# Substitutions in a nanobody modelled against a DUF3562 domain-containing protein

The target, a DUF3562 domain-containing protein: MADRAREDEAIHGVVERLTDDLSATRSPAEVEAAVAKAHASFTGRPVREFVPVLVERKARALLSDSRAGQ

The starting nanobody binder, numbered sequentially rather than by an antibody scheme: QVQLVESGGGLAQAGGSLRLSCAASGRTSSIISTAWFRQPPGKEREFVAAGYRSLPVSYYADSVKGRFTISRDNAKNTVYLQMNSLKPEDTAVYYCAAAPRISRRSEEEYEYWGQGTQVTVSS

The two are predicted to dock like this:
């Protein structure tokens, strides 16, 4: 319960950080959608401590792959 | 250049329910955060609930947790506030607010505001 709220806040931080980092090439809406998709892929993980770090890495990769296809 | 219009307010009995709607128009694809605030008579405007375009997380004020639910229909560019188990203390003007970034509980984080809709709960 408190851990889930802390995880959610960390995920919001990932959106904020990636939006800033990728502002030249990605809209804030694209970043949020990629983070949401990455976060959903870890729903089944029993150990949650590093999920935000893994989400940031995966979302960054998703956003790079989308750019490559343009 | 986003416009927000609230609807669904009115008079309810204690224990009853209302659903508020916030319809957005204009450049709605830029909106990431949407929140409900309320201003009770003679009091400062206060946070009620917040939700997001893509993230499934919602925030609620402690006073409404378990009674109110924020939801979204992106196809209609509309955000809802389902208000159950209403109390006289929920009487207020309810405002919809939106922002193009992750925004939380503070009014200053939101750029676009509706005109408000009155909710009155009688005992």
């Amino acid at each position: 319960m408190a851990d889930r709220a802390r995880e959610d806040e960390a995920i919001h931080g990932v959106v904020e950080r990636l939006t800033d980092d990728l502002s030249a090439t990605r809209s804030p809406a694209e970043v949020e959608a990629a983070v949401a998709k990455a976060h959903a892929s870890f729903t089944g993980r029993p150990v949650r401590e590093f999920v935000p770090v893994l989400v940031e890495r995966k979302a960054r990769a998703l956003l790079s792959d989308s750019r490559a296809g343009q | 250049q986003v416009q927000l219009v609230e609807s669904g307010g009115g008079l309810a009995q204690a224990g009853g329910s209302l659903r508020l709607s916030c319809a957005a128009s204009g450049r709605t694809s830029s909106i990431i955060s949407t929140a409900w605030f309320r201003q009770p008579p003679g009091k400062e405007r206060e946070f009620v609930a917040a939700g997001y375009r893509s993230l499934p997380v919602s925030y609620y004020a402690d006073s409404v947790k378990g009674r109110f639910t924020i939801s979204r229909d992106n196809a209609k560019n509309t955000v809802y506030l389902q208000m159950n188990s209403l109390k006289p203390e929920d009487t207020a003007v309810y405002y919809c607010a939106a922002a193009p970034r992750i925004s939380r509980r503070s009014e200053e984080e939101y750029e676009y505001w509706g005109q408000g809709t009155q909710v009155t709960v009688s005992s």

All structures and effects on binding were computed, not measured, and reflect how a structure prediction model judged the interface.

1. I102→V/R104→Y altered the binder's CDR3, where I102 lay against target H12 and V15, and R104 formed salt bridges with target E9 and E16. The pair made predicted binding much weaker, and the starting design was retained. The variant could not be placed reliably on the target. Losing a positive charge between acidic side chains was a plausible cause, but the shorter valine may also have contributed.

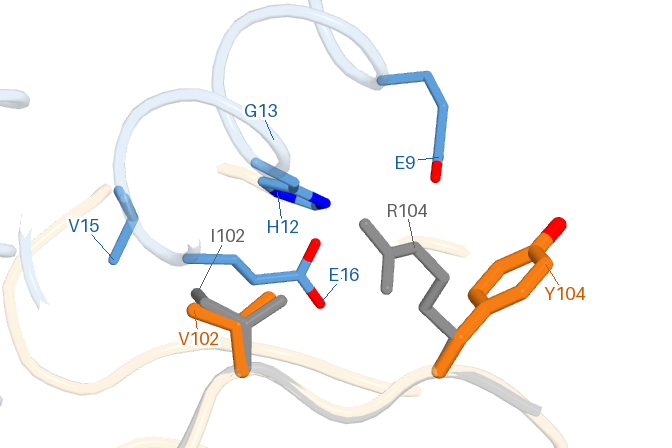
I102→V/R104→Y laid onto the earlier pose, with old side chains gray, new ones orange and target residues, including E9, H12, V15 and E16, blue. Here and below, any dashes link polar atoms that lie close in one sampled model; the text goes by what most predictions agree on, which may be fewer bonds.

2. S54→N replaced a CDR2 serine that rested against target E32 and hydrogen-bonded to it through the backbone. This variant was predicted to bind far less tightly than the best design so far and was dropped. No dependable binding geometry emerged. Asparagine retains the same backbone groups, so its larger polar side chain or its conformational preferences may have disturbed the loop.

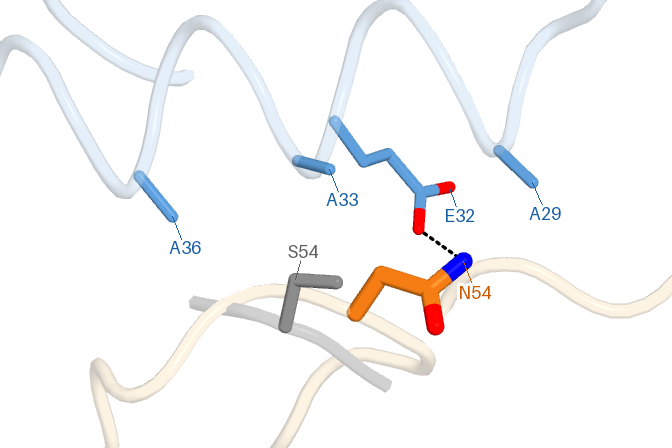
S54→N beside target A29, E32, A33 and A36.

3. Y52→F/P100→I changed a CDR2 tyrosine lying against target H12 and a CDR3 proline that grazed target P28. The variant was predicted to enhance affinity and became the best design so far. Both new residues kept the old contacts, while binder R101 gained a salt bridge to target D20 and binder I102 reached target E16. Removing proline's constraint may have let CDR3 settle differently, and phenylalanine has no hydroxyl to desolvate, but the two effects were not separated.

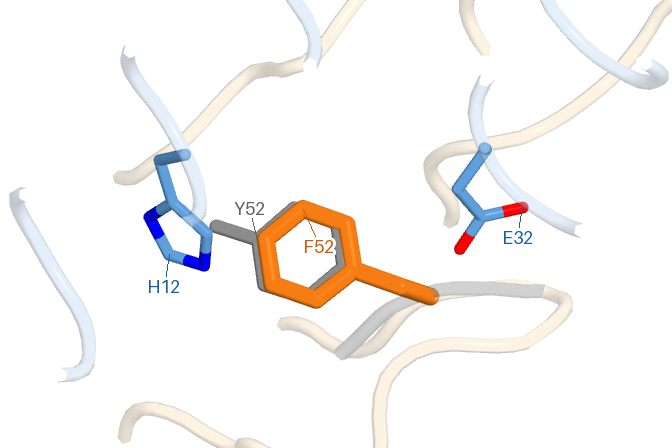
Y52→F with target H12 and E32.

4. I102→V shortened the CDR3 side chain that now touched target H12, V15 and E16. Predicted binding worsened, and isoleucine stayed. Valine still met H12 and V15 but no longer reached E16, suggesting that the missing methyl group left a poorer fit against this helix in the loop's current arrangement.

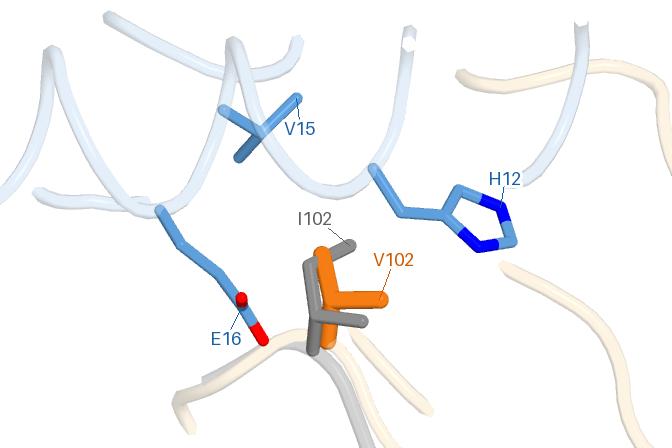
I102→V with target H12, V15 and E16.

5. R53→S/S54→L changed adjacent CDR2 residues: R53 brushed target E32, while S54 had a backbone hydrogen bond to E32 and lay against it and target A33. The result was predicted to be a much looser binder than the best design so far and was discarded. Its position on the target was uncertain, so no new contacts could be read and neither substitution could be singled out.

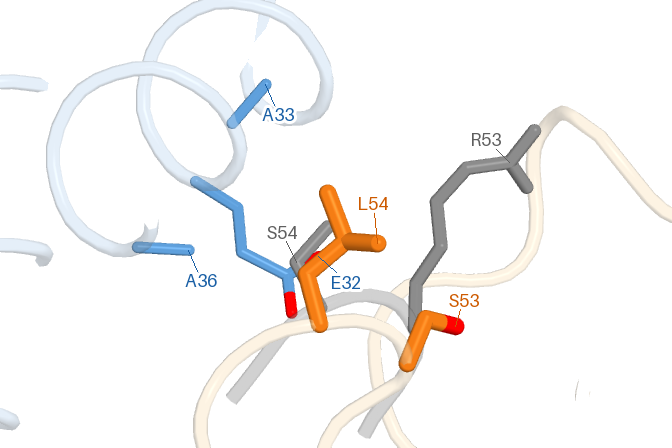
R53→S/S54→L near target E32, A33 and A36.

6. R53→S alone removed the arginine that only skimmed target E32. It made predicted binding much weaker and was not kept. No credible complex was obtained. So marginal a contact did not explain the loss, although in this background the arginine may have supported the loop or offered general attraction to an acidic surface.

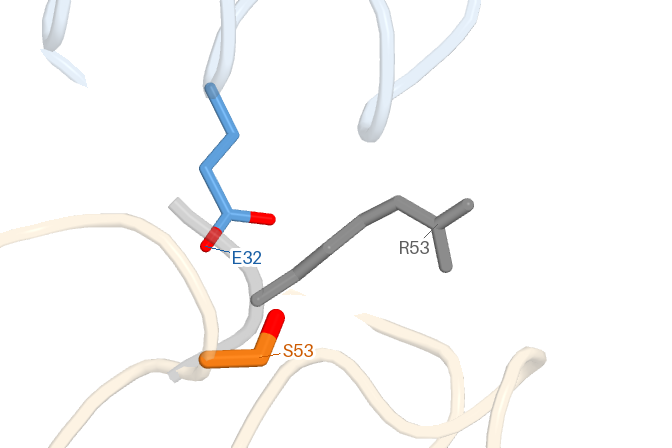
R53→S with target E32.

7. F52→Y/S54→G/Y59→F/I102→V spanned CDR2 and CDR3. Binder F52, Y59 and I102 all touched target H12; Y59 also hydrogen-bonded to target E9, I102 reached target V15 and E16, and S54 met target E32 and A33. The variant was predicted to bind far less tightly than the best design so far, which stood. It found no settled placement. Several modest changes around H12, together with a more flexible glycine, may have added up.

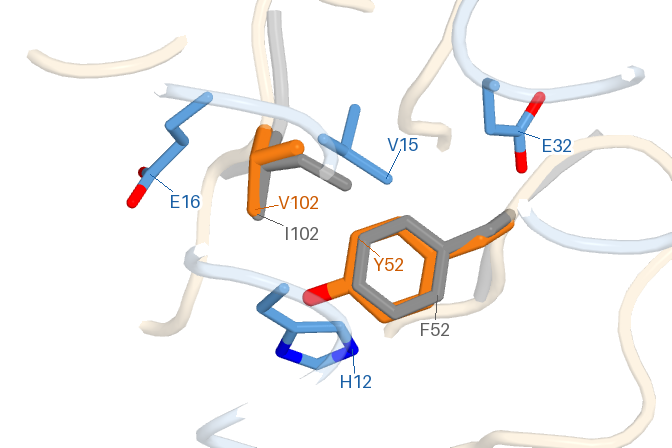
F52→Y and I102→V laid onto the earlier pose, with target H12, V15, E16 and E32.

8. S30→D put a negative charge at a CDR1 position with no persistent target contact. The change was predicted to be roughly neutral for affinity and was not adopted. The aspartate likewise stayed clear of the target, which probably explained why the charge mattered so little.

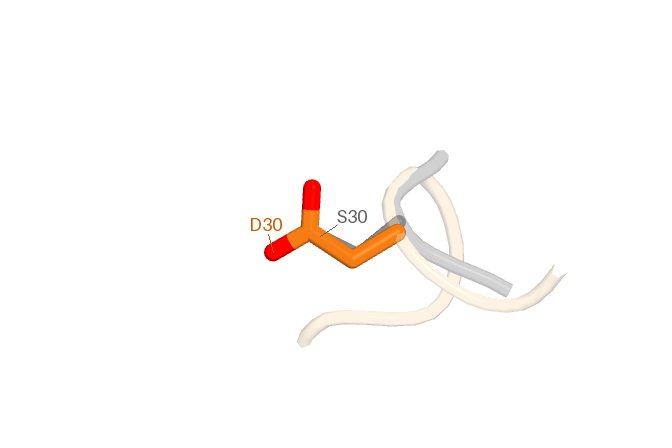
S30→D, with no target residue close enough to be drawn.

9. I32→L/F52→Y changed the CDR1 residue covering target P28, A29 and E32 and the CDR2 ring beside target H12. Predicted binding worsened sharply, and both substitutions were set aside. The binder could not be positioned with confidence. Tyrosine had been accommodated in the starting design, which cast some suspicion on leucine's different branching, but leucine was not tested alone.

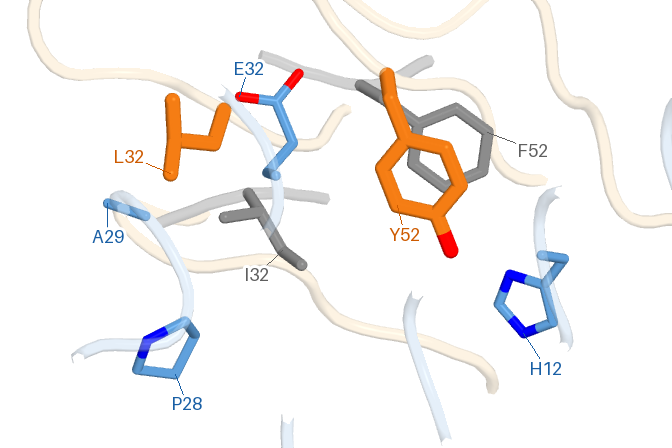
I32→L/F52→Y with target H12, P28, A29 and E32.

10. R53→L/S54→D/I102→S/R104→L changed CDR2 residues beside target E32, the CDR3 isoleucine against target H12, V15 and E16, and an arginine paired with target E9. The computed result was a much looser binder than the best design so far, and nothing was carried forward. No reliable complex formed in the model. Removing two positive charges and adding a negative one near E32 probably suited this acidic surface poorly, though no single cause was isolated.

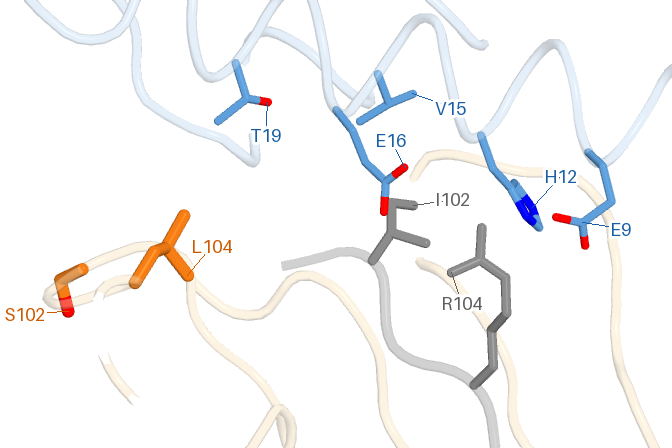
I102→S and R104→L laid onto the earlier pose, with target E9, H12, V15, E16 and T19.

11. V57→I lengthened a CDR2 side chain that rested on target D8. It made predicted binding stronger, and the variant became the best design so far. Isoleucine kept D8 and reached target I11, which binder L55 now touched as well, while binder S54 lost some close contact with target E32. The added methyl group apparently helped to close a small hydrophobic cluster around I11.

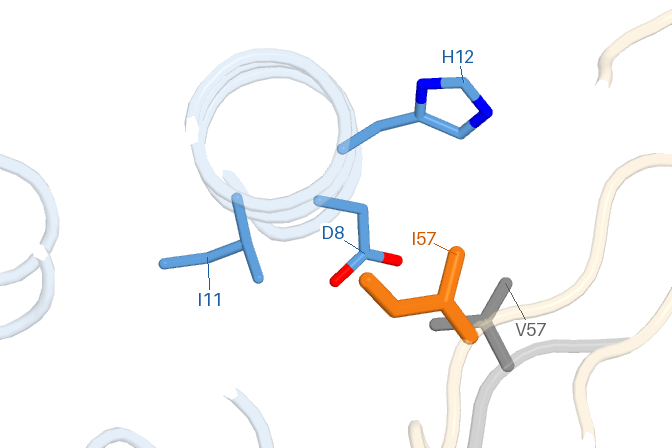
V57→I with target D8, I11 and H12.

12. L55→A/I57→R/Y59→F/R101→D changed three CDR2 residues and one in CDR3. Binder L55 touched target I11, E32, V35 and A36; I57 met target D8 and I11; Y59 engaged target E9 and H12; and R101 paired with target D20. The variant was predicted to bind far less tightly than the best design so far and was rejected. Its placement was unresolved. Stripping the nonpolar cover from I11 and reversing the charge facing D20 were both plausible liabilities.

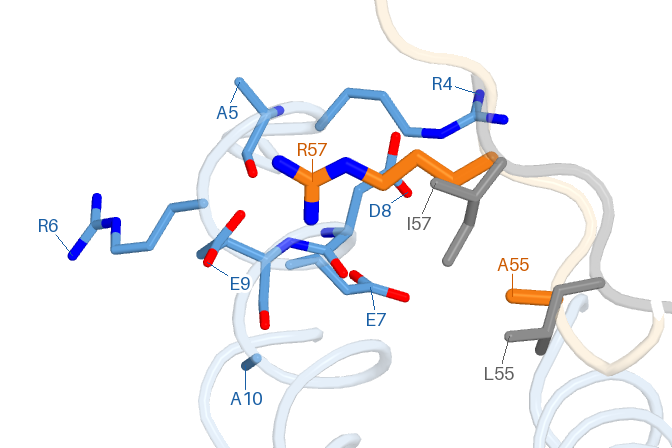
L55→A and I57→R laid onto the earlier pose, with target R4 through A10.

13. S30→D/I32→V changed CDR1, where S30 made no lasting contact and I32 lay over target P28, A29 and E32. The pair was predicted to enhance affinity and was carried forward. Valine preserved those contacts, aspartate remained away from the target, and binder R101 gained contact with P28. Since S30→D had been neutral in an earlier background, valine was the likelier contributor, perhaps because it kept isoleucine's β-branching while taking up less room.

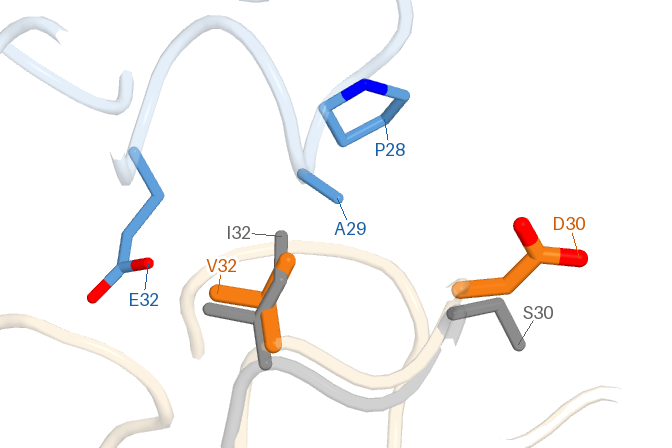
S30→D/I32→V with target P28, A29 and E32.

14. I102→V again trimmed the CDR3 residue against target H12, V15 and E16, now in the updated background. Predicted binding worsened, and isoleucine was retained. This time valine touched all the same residues, so the contacts did not explain the decline, and the loss of E16 seen in variant 4 could not be the whole account.

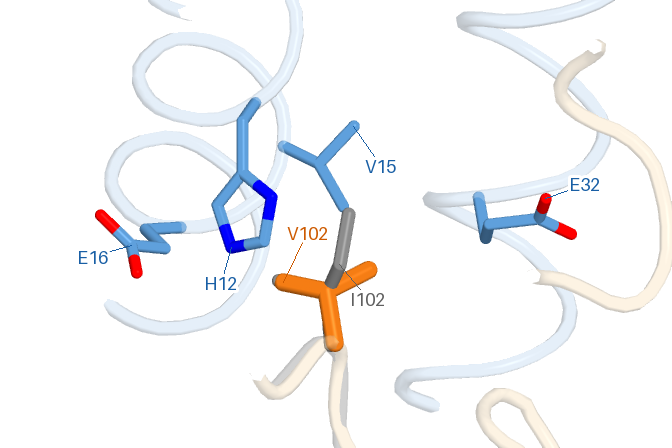
I102→V with target H12, V15, E16 and E32.

15. V32→W/R53→N/R101→S/R104→L involved all three binder loops. V32 covered target P28, A29 and E32, and R53 grazed E32; R101 engaged target D20 and P28, and R104 engaged target E9, H12 and E16. The variant was predicted to be a much looser binder than the best design so far and was abandoned. No trustworthy arrangement emerged. Tryptophan may have crowded a site that suited valine, while the loss of three arginines reduced charge complementarity.

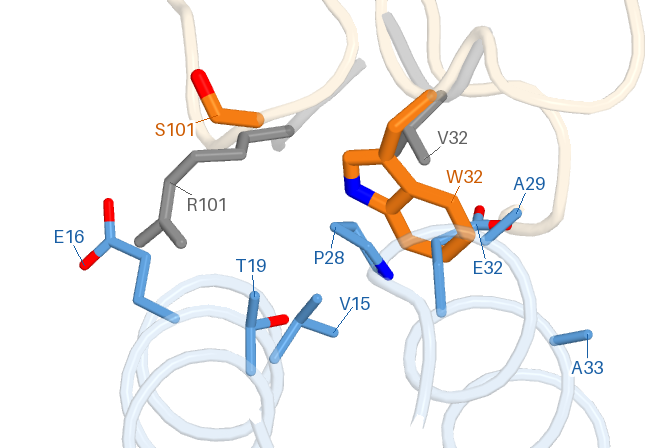
V32→W and R101→S laid onto the earlier pose, with target residues including V15, E16, P28, A29 and E32.

16. T34→S/S54→L changed a CDR1 threonine with no stable target contact and the CDR2 serine hydrogen-bonded to target E32. The pair made predicted binding much weaker and was not kept. S34 stayed out of contact, while L54 kept the backbone bond and lay against target E32 and A33. Binder F52 and R53 also engaged E32, and L55 reached target V35. However, binder Y59 lost its bond to target E9, and R101 lost target D20 and P28. Gains around CDR2 apparently came at the expense of contacts elsewhere.

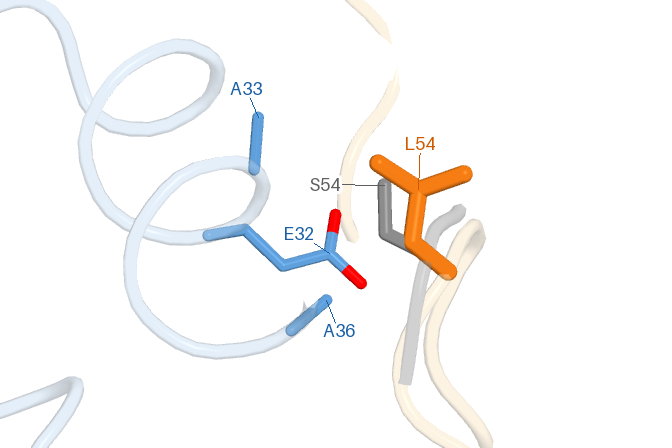
S54→L with target E32, A33 and A36.

17. R53→S/S54→L revisited, in the updated background, the CDR2 arginine grazing target E32 and the serine hydrogen-bonded to it. The variant was predicted to bind far less tightly than the best design so far, which was unchanged. Both new residues made backbone bonds to E32, and L54 touched target A33. Binder F52, L55 and P56 gained contacts with target E32, V35 and R4, respectively. Again Y59 lost target E9 and R101 lost target D20 and P28, suggesting a similar trade between the loops.

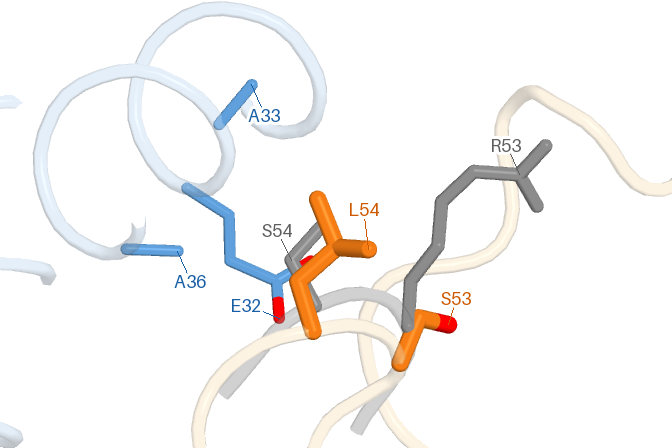
R53→S/S54→L with target E32, A33 and A36.

18. R104→L replaced the CDR3 arginine that formed salt bridges with target E9 and E16 and both touched and hydrogen-bonded to target H12. It was predicted to reduce affinity greatly, and arginine stayed. The binder no longer had a well-defined position. Leucine can supply neither charge nor side-chain hydrogen bonds, so this single substitution supported a role for R104 as a polar anchor.

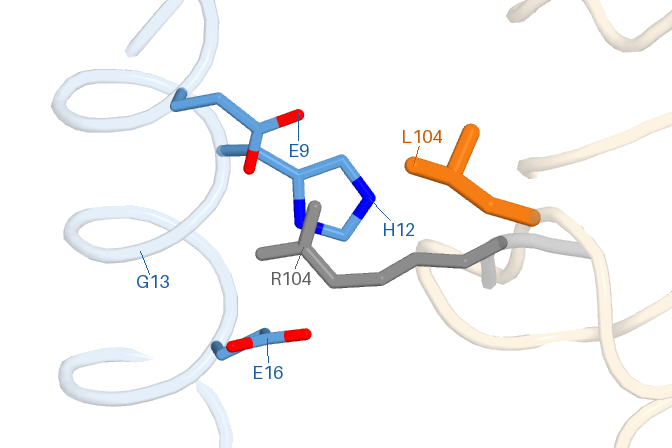
R104→L laid onto the earlier pose, with target E9, H12, G13 and E16.

19. S33→Q/R53→S/S54→L/I102→A changed a CDR1 serine with no regular target contact, the CDR2 pair beside target E32, and the CDR3 isoleucine against target H12, V15 and E16. Predicted binding improved, and all four substitutions were kept. Q33 brushed H12, S53 and L54 made backbone bonds to E32, L54 met target A33, and A102 retained only V15. Binder F52 gained E32, and L55 gained target V35 and H39. Hydrogen bonds from Y59 to target E9 and from R104 to H12 were lost, but R101 stayed against target P28. Only S33→Q and I102→A distinguished this variant from variant 17, so one or both reversed the outcome. Alanine may have made room for CDR2 to settle without displacing CDR3.

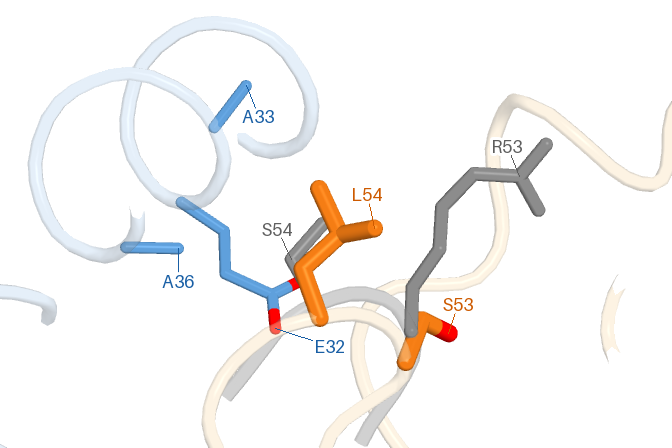
R53→S and S54→L with target E32, A33 and A36.

Variant 19 was the best design overall, with a confidently modelled interface and predicted binding far stronger than at the start. It carried S30→D/I32→V/S33→Q/Y52→F/R53→S/S54→L/V57→I/P100→I/I102→A.

Its sequence: QVQLVESGGGLAQAGGSLRLSCAASGRTSDIVQTAWFRQPPGKEREFVAAGFSLLPISYYADSVKGRFTISRDNAKNTVYLQMNSLKPEDTAVYYCAAAIRASRRSEEEYEYWGQGTQVTVSS

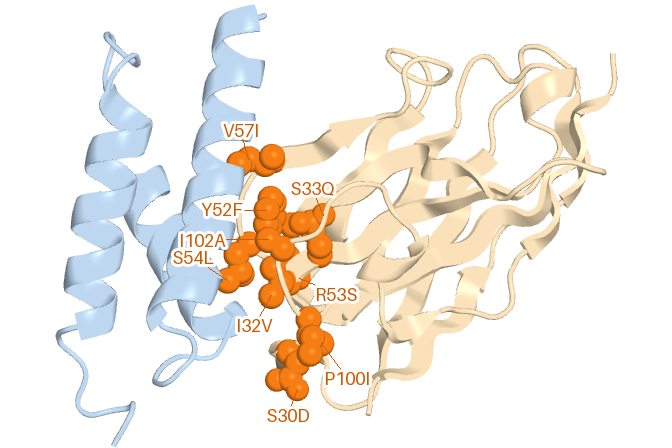
The final complex, with the target pale blue, the binder pale orange and side chains that differ from the start shown as orange spheres.

The predictions favored a binder that covered the target's helical surface with nonpolar side chains and met its acidic residues with a positive charge. Arginine at binder position 104 paired with target E9 and E16, and every variant that replaced it fared much worse. Binder F52 and Y59 supplied aromatic rings against target H12, which also hydrogen-bonded to Y59 and the backbone of binder S103. Binder L55 and I57 provided aliphatic cover for target I11, with L55 extending to target V35, A36 and H39. Target E32 was held by the backbone of binder residues 53 to 55. Near target P28 and A29, a compact valine was favored at binder position 32, with R101 alongside; variants bearing leucine or tryptophan at 32 did poorly, though always with other changes.

Other preferences depended on context. Valine at binder position 102 was worse than isoleucine, yet alanine served in the best design, so size alone was no guide. Serine at 53 and leucine at 54 were favored only in company with Q33 and A102. The predictions argued against removing the charge at 104, placing asparagine at 54, or adopting the substitutions at 53 and 54 without the accompanying changes in the other loops.